# A nanobody against Golgi SNAP receptor complex member 1

Our target is Golgi SNAP receptor complex member 1 from Pentapetalae, possibly just one domain of it: MEVSSSWDALRKQARKLEAQLDEQMNSYRKVVSTKVSTKSDTTETDLESGIDQLLKQLQQLNSQMQAWVSSGGSEMVSHTLTRHQEILQDLTQVLWVLNQ

Our starting binder is a nanobody: QVQLQESGGGLVQAGGSLRLSCAASGNTISTYAVGWYRQAPGKERELVASINSGGRTNYADSVKGRFTISRDNAKNTVYLQMNSLKPEDTAVYYCAAVKSPLGLPFPDYEDDYNYWGQGTQVTVSS

Co-folded model of the target and the binder:
């Protein structure tokens, strides 16, 4: 049985990605909301691509945290995972809305 | 960069009330999540309440129903209204902040906060 601080490492990595996504999604929203017609902006495309990559990484971390919880996590750890899953869902929904 | 300054602490009798203020300077607090933490002598620092930039709140079980966190972005200040105070609430109270412009919910972990005030003492006598 592996007893370690790996849960804490996963949690901290997820928070770092969530903070990056919060900032990049805000930048993307500003670019999309101020977009002038006819311009295909490489900045917009780069931001969207970076956000997609970070969301994939965050989903992988959430899956790893879920596996950790399933292998014997406590009630407190399970509650923490639920909050991270909610944030991932919210971030995914914000991107969906901005792309409409 | 944001600087935080707490105020409103003091000595109060059990059952009384205090309102703590966390005044921000150097940047608007409107794009920040803010948390109140407290540390009693000989104990670990613990979350009391938090509020994200969108106004969503979270409370420690020990203070639910007695404490209310709020934000006033026009005054660049976050408040902690503390009612029905108990001697167990005696501690140094700190406000802390982290930039979160979208207002998404955050897990409230101490090490996620980048900016901290110096603290204000609250003493509840029996």

The site is a helical surface, with charged residues such as R11, R15, D22 and R83 alongside nonpolar M25, I87, L91 and V94. The nanobody meets it through CDR3. Numbering is sequential along each chain, not an antibody scheme; residues from 99 upward are the binder's, and lower ones the target's unless I say otherwise.

Every structure and binding outcome here is a prediction, with no experiment behind it. Each mutant is built from, and compared with, the best design so far, the incumbent.

## CDR3 across the helices

We build G103Y from the starting design, and it is predicted to be a much weaker binder. The glycine only grazes the target's D22, and with tyrosine no reliable pose emerges. Perhaps this turn needs glycine's small size or flexibility.

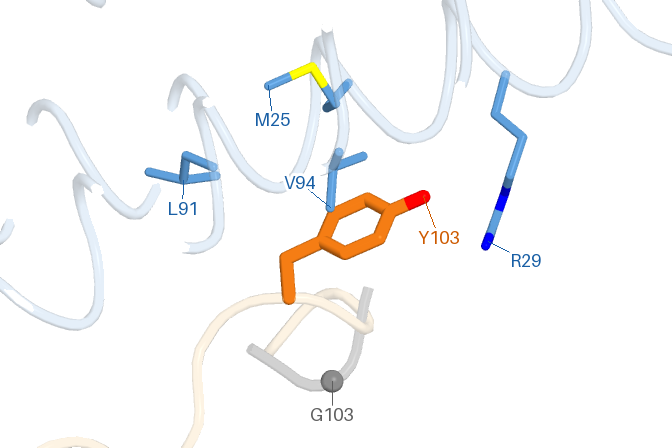
G103Y laid onto the earlier pose near M25, R29, L91 and V94, with the old side chain gray, the new one orange and target residues blue. Each close-up shows one of several predicted models, with close polar atoms joined by dashes; the text counts only contacts that most of the models share.

Under L104D, predicted affinity moves downward. Leucine rests against the target's D90 and L91, whereas the aspartate mutant finds no convincing pose. A carboxylate would plausibly suit neither an acidic neighbor nor a greasy one.

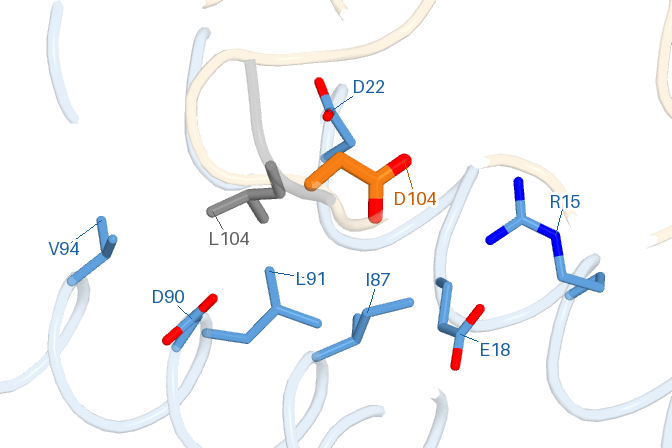
L104D laid onto the earlier pose, near D22, I87, D90 and L91.

Following F106W, computed affinity is roughly maintained. Phenylalanine merely brushes the target's R15, R83 and I87. Tryptophan makes a backbone hydrogen bond to R83, and P105 settles against I87, but these bring no clear benefit, so we keep phenylalanine.

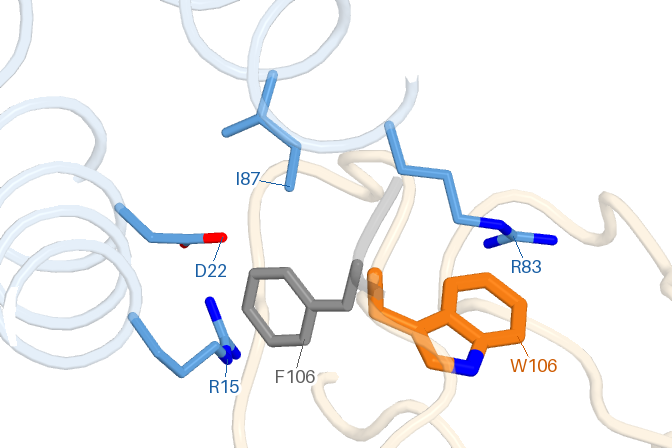
F106W with the target's R15, D22, R83 and I87.

We try S100K, L104I and D112R together; binding drops sharply, per the model. The original residues hydrogen-bond to D22, pack against D90 and L91, and form a salt bridge with R15, respectively. The mutant has no dependable pose. Placing arginine opposite R15 could be repulsive, but we cannot separate the three mutations.

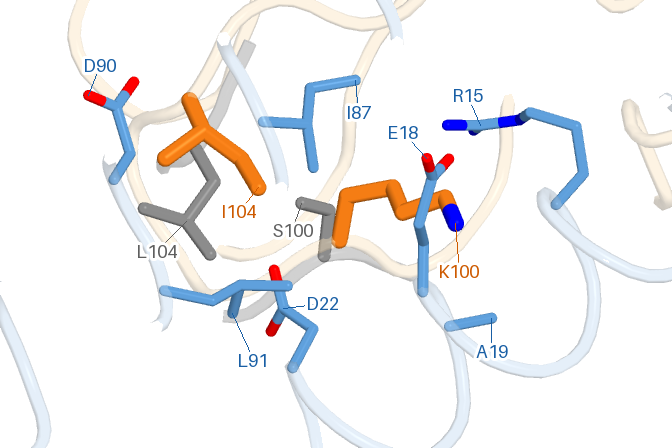
L104I and S100K laid onto the earlier pose, near R15, D22, D90 and L91.

## The patch around M25 and the far side of the loop

Consider L102F. The predicted verdict is a gain. Leucine makes a backbone hydrogen bond to the target's D22 and packs against D22, M25 and N26. Phenylalanine keeps all of that and also reaches R29 and V94, suggesting that a flat ring covers this patch more fully. This mutant becomes the incumbent.

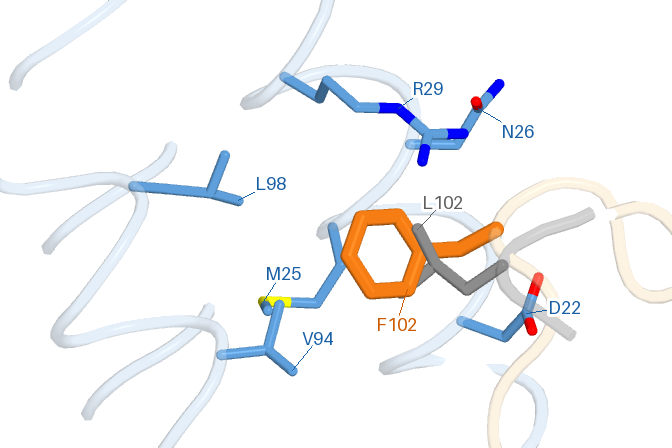
L102F with D22, M25, N26, R29, V94 and L98.

The D108E mutant performs on par with the incumbent in the prediction. Either acid lies against the target's R83 and forms a salt bridge with it, so the extra methylene seems to matter little. Aspartate stays.

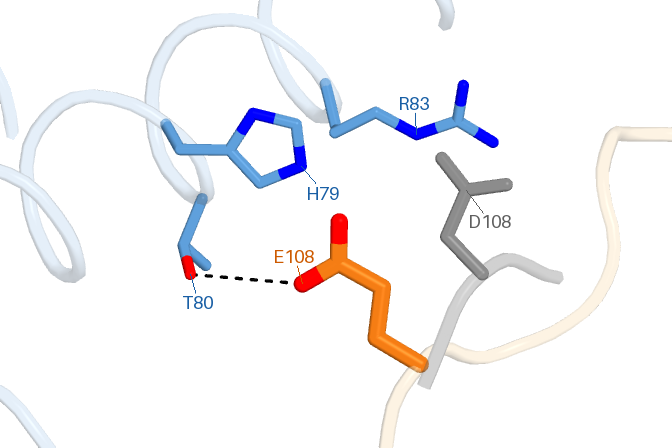
D108E with H79, T80 and R83.

Built from the incumbent, F102D is expected to be a far weaker binder. The ring that spanned M25 through to V94 is gone, and no trustworthy pose remains. Aspartate likely both uncovers nonpolar surface and puts negative charge beside the target's D22.

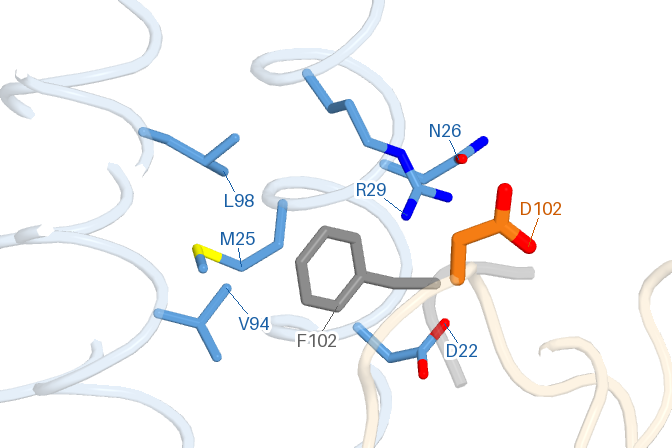
F102D laid onto the earlier pose, near D22, M25, R29 and V94.

Under F102Q, modelled affinity moves steeply downward. Again the ring's contacts give way to an uncertain pose. Glutamine is neutral, so charge alone cannot explain both results; losing hydrophobic packing is the likelier common cause.

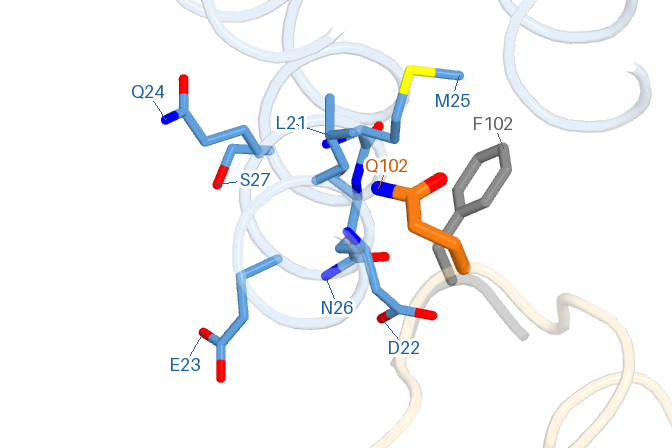
F102Q laid onto the earlier pose, near D22, M25 and N26.

Following P105I, predicted affinity increases. Proline lies against the target's I87, while isoleucine packs on R15 and A19 instead. Its branched side chain may fit well over the small alanine and the arginine's aliphatic stem, though removing proline also frees the backbone. The incumbent now carries L102F and P105I.

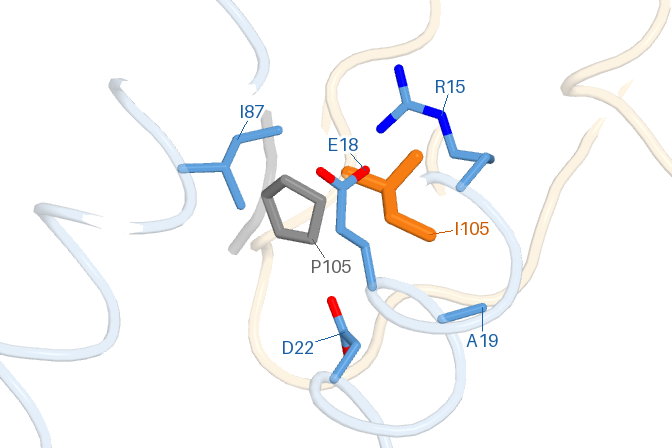
P105I with R15, E18, A19, D22 and I87.

## The charged ends of the loop

We try K99R, D111Q and D112K; computed binding falls a long way. R99 preserves the salt bridge to E23. But Q111 trades bridges with R11 and K12 for a hydrogen bond to R15, and K112 loses its R15 bridge without finding a steady partner. I105 also leaves R15, while E110 picks up R11. Stripping acids from opposite a basic patch is a plausible cause, though no mutation is isolated.

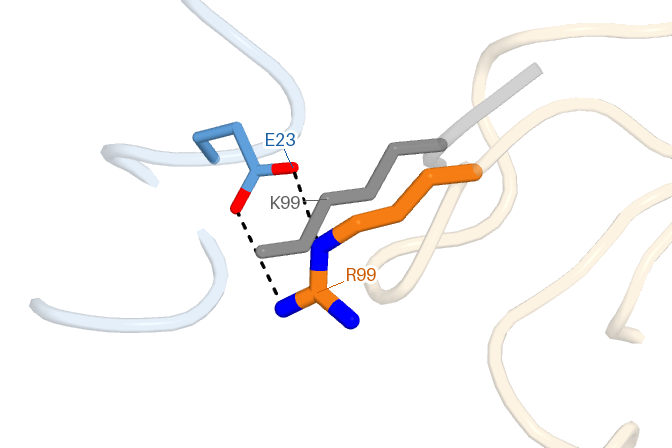
K99R with the target's E23.

## The loop tip beside D22

Take F102Y. The modelled verdict is neutral. Tyrosine keeps the backbone bond to D22 and the packing on D22, M25, N26 and R29, but not V94. Apparently the hydroxyl is tolerated and the V94 contact is not indispensable. We retain phenylalanine.

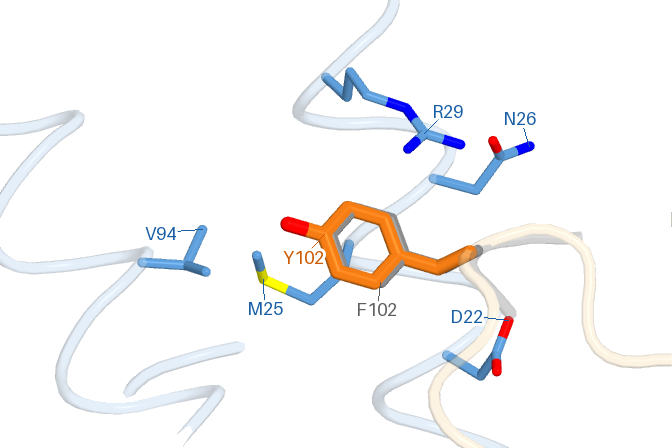
F102Y with D22, M25, N26, R29 and V94.

The L104N mutant is predicted to perform worse than the incumbent. Leucine at this stage packs against E18, D22, I87 and L91; asparagine keeps only D22 and L91, along with the backbone bond to D22. Neighboring contacts shuffle, and K99 loses its bridge to E23. Taken with L104D, this suggests that the position prefers a nonpolar side chain.

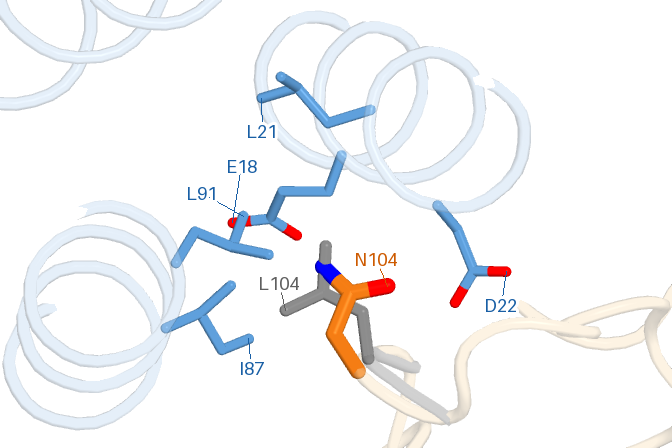
L104N with E18, L21, D22, I87 and L91.

Combining F102L, G103L and D112E gives what is computed to be a much weaker binder. The pose shifts: L102 packs only on A19 and D22, L103 takes up N26, and E112 keeps the R15 bridge but not the packing. New contacts appear, including Y109 with H84, but K99 and P101 leave E23, and S100 loses its bond to D22. We cannot assign the shift to one mutation.

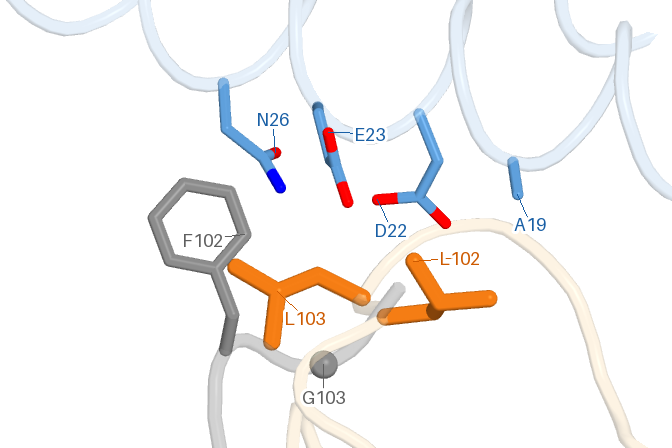
F102L and G103L, with the old binder laid onto the new pose, near A19, D22, E23 and N26.

Under F102W, expected affinity moves downward. Tryptophan loses V94 and keeps the other contacts. So did tyrosine, at no apparent cost, so the contacts do not explain the difference. The double ring may simply be too bulky.

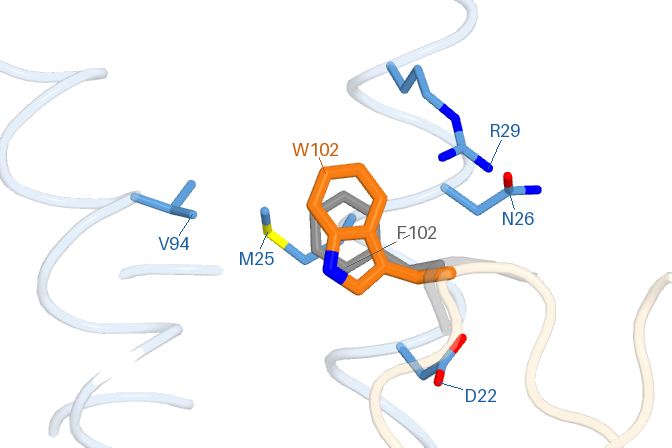
F102W with D22, M25, N26, R29 and V94.

Following G103R, predicted affinity decreases. Arginine retains the backbone bond that glycine now makes to D22 and adds a salt bridge to D90. However, it also brings positive charge near the target's R29, and the K99 bridge to E23 disappears. As with tyrosine, a large side chain may sit poorly in this turn.

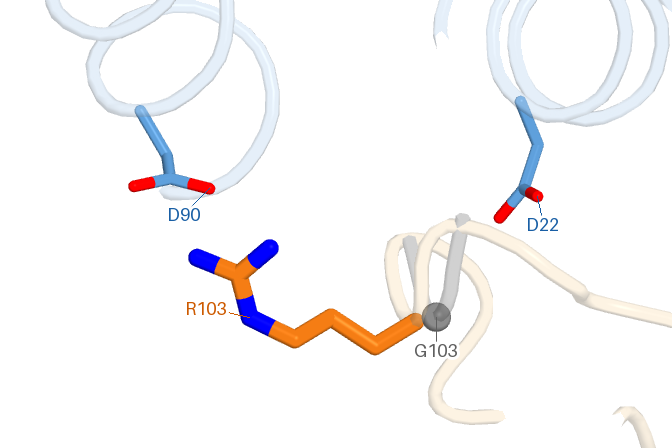
G103R with D22 and D90.

We try F102G; binding drops heavily, per the model. The backbone bond to D22 survives and I105 gains E18, but all the ring's packing vanishes. The side chain, it seems, supplies much of this position's value.

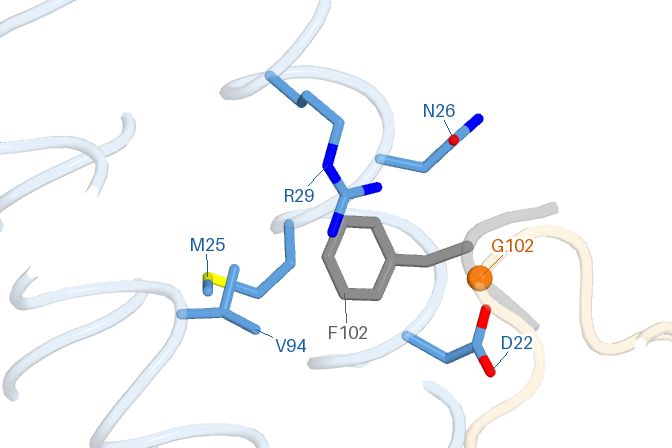
F102G with D22, M25, N26, R29 and V94.

## The flanks of the loop

Consider S100N, P101Y and F106E together. The predicted verdict is a large gain. N100 only skims D22, where serine made a hydrogen bond. Proline at 101 packed on E23 and N26, with a backbone bond to R29; tyrosine covers D22, E23 and N26 and bonds to D22 through its backbone. Where F106 hardly met R15, glutamate makes a backbone bond to it, bridges to R83 and lies against I87.

Elsewhere, the binder's R56 reaches R83, L104 reaches D90 and I105 reaches E18, while the K99 bridge, F102's packing on D22 and G103's bond to D22 are lost. Broader packing and a well-placed acid could both contribute, but the credit belongs to the set. All three mutations enter the incumbent.

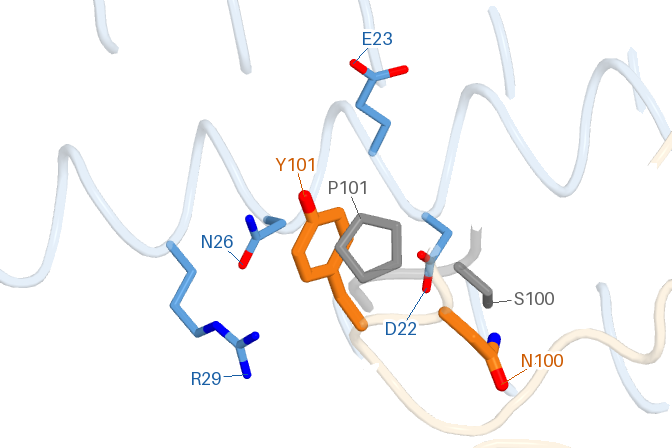
P101Y and S100N with D22, E23, N26 and R29.

A mutant with E106M, D108Q and D111S performs worse than the incumbent in the model. M106 gives up R83 and I87 and only brushes R15. Q108 replaces bridges to R11 and R15 with a hydrogen bond to R11, and S111 loses its hold on K16. D112 gains a bridge to R15 and F102 regains D22, but the binder's R56 leaves R83 and I105 leaves A19. The acids probably matter as a group, although their shares are unknown.

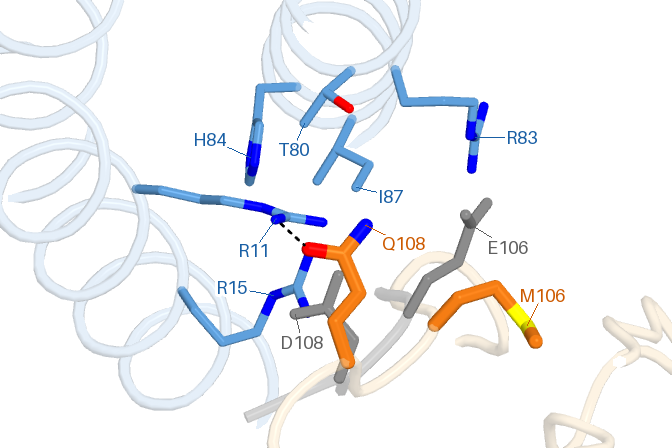
D108Q and E106M with R11, R15, R83 and I87.

## What this surface asks of a binder

The best design carries S100N, P101Y, L102F, P105I and F106E. It is predicted to bind far better than the start, with a confidently modelled interface.

Its sequence is: QVQLQESGGGLVQAGGSLRLSCAASGNTISTYAVGWYRQAPGKERELVASINSGGRTNYADSVKGRFTISRDNAKNTVYLQMNSLKPEDTAVYYCAAVKNYFGLIEPDYEDDYNYWGQGTQVTVSS

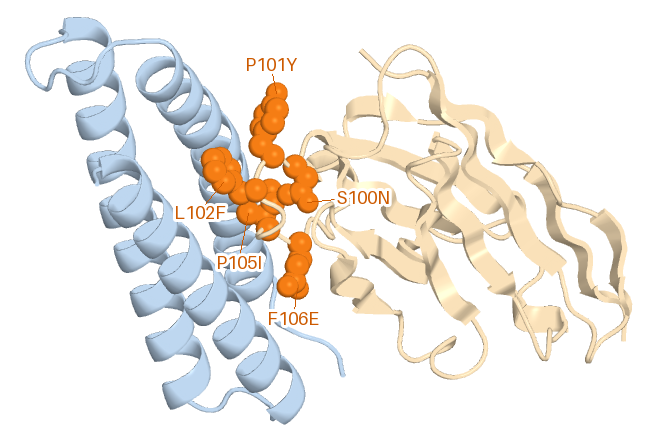
The final complex, with the target pale blue, the binder pale orange and side chains that differ from the start as orange spheres.

The predictions favor a hydrophobic loop tip. Position 102 does best with a single aromatic ring, phenylalanine or tyrosine, over the target's M25, N26 and R29. Leucine suits 104, beside L91, and isoleucine suits 105, over A19. Y101 covers D22, E23 and N26, though it was only tested in combination. The backbone at 101 and 102 hydrogen-bonds to D22.

They also favor acids facing the target's basic residues: E106 at R83, D108 at R11 and R15, and D111 and D112 at K16, with Y109 lying along R11, K12 and R15. Support for these charges comes from combined mutations, so it speaks to the pattern more than to any one bridge.

On this computed evidence, avoid aspartate, glutamine, glycine or tryptophan at 102, bulky replacements for G103, small polar residues at 104, and neutralizing or reversing the loop's acidic stretch.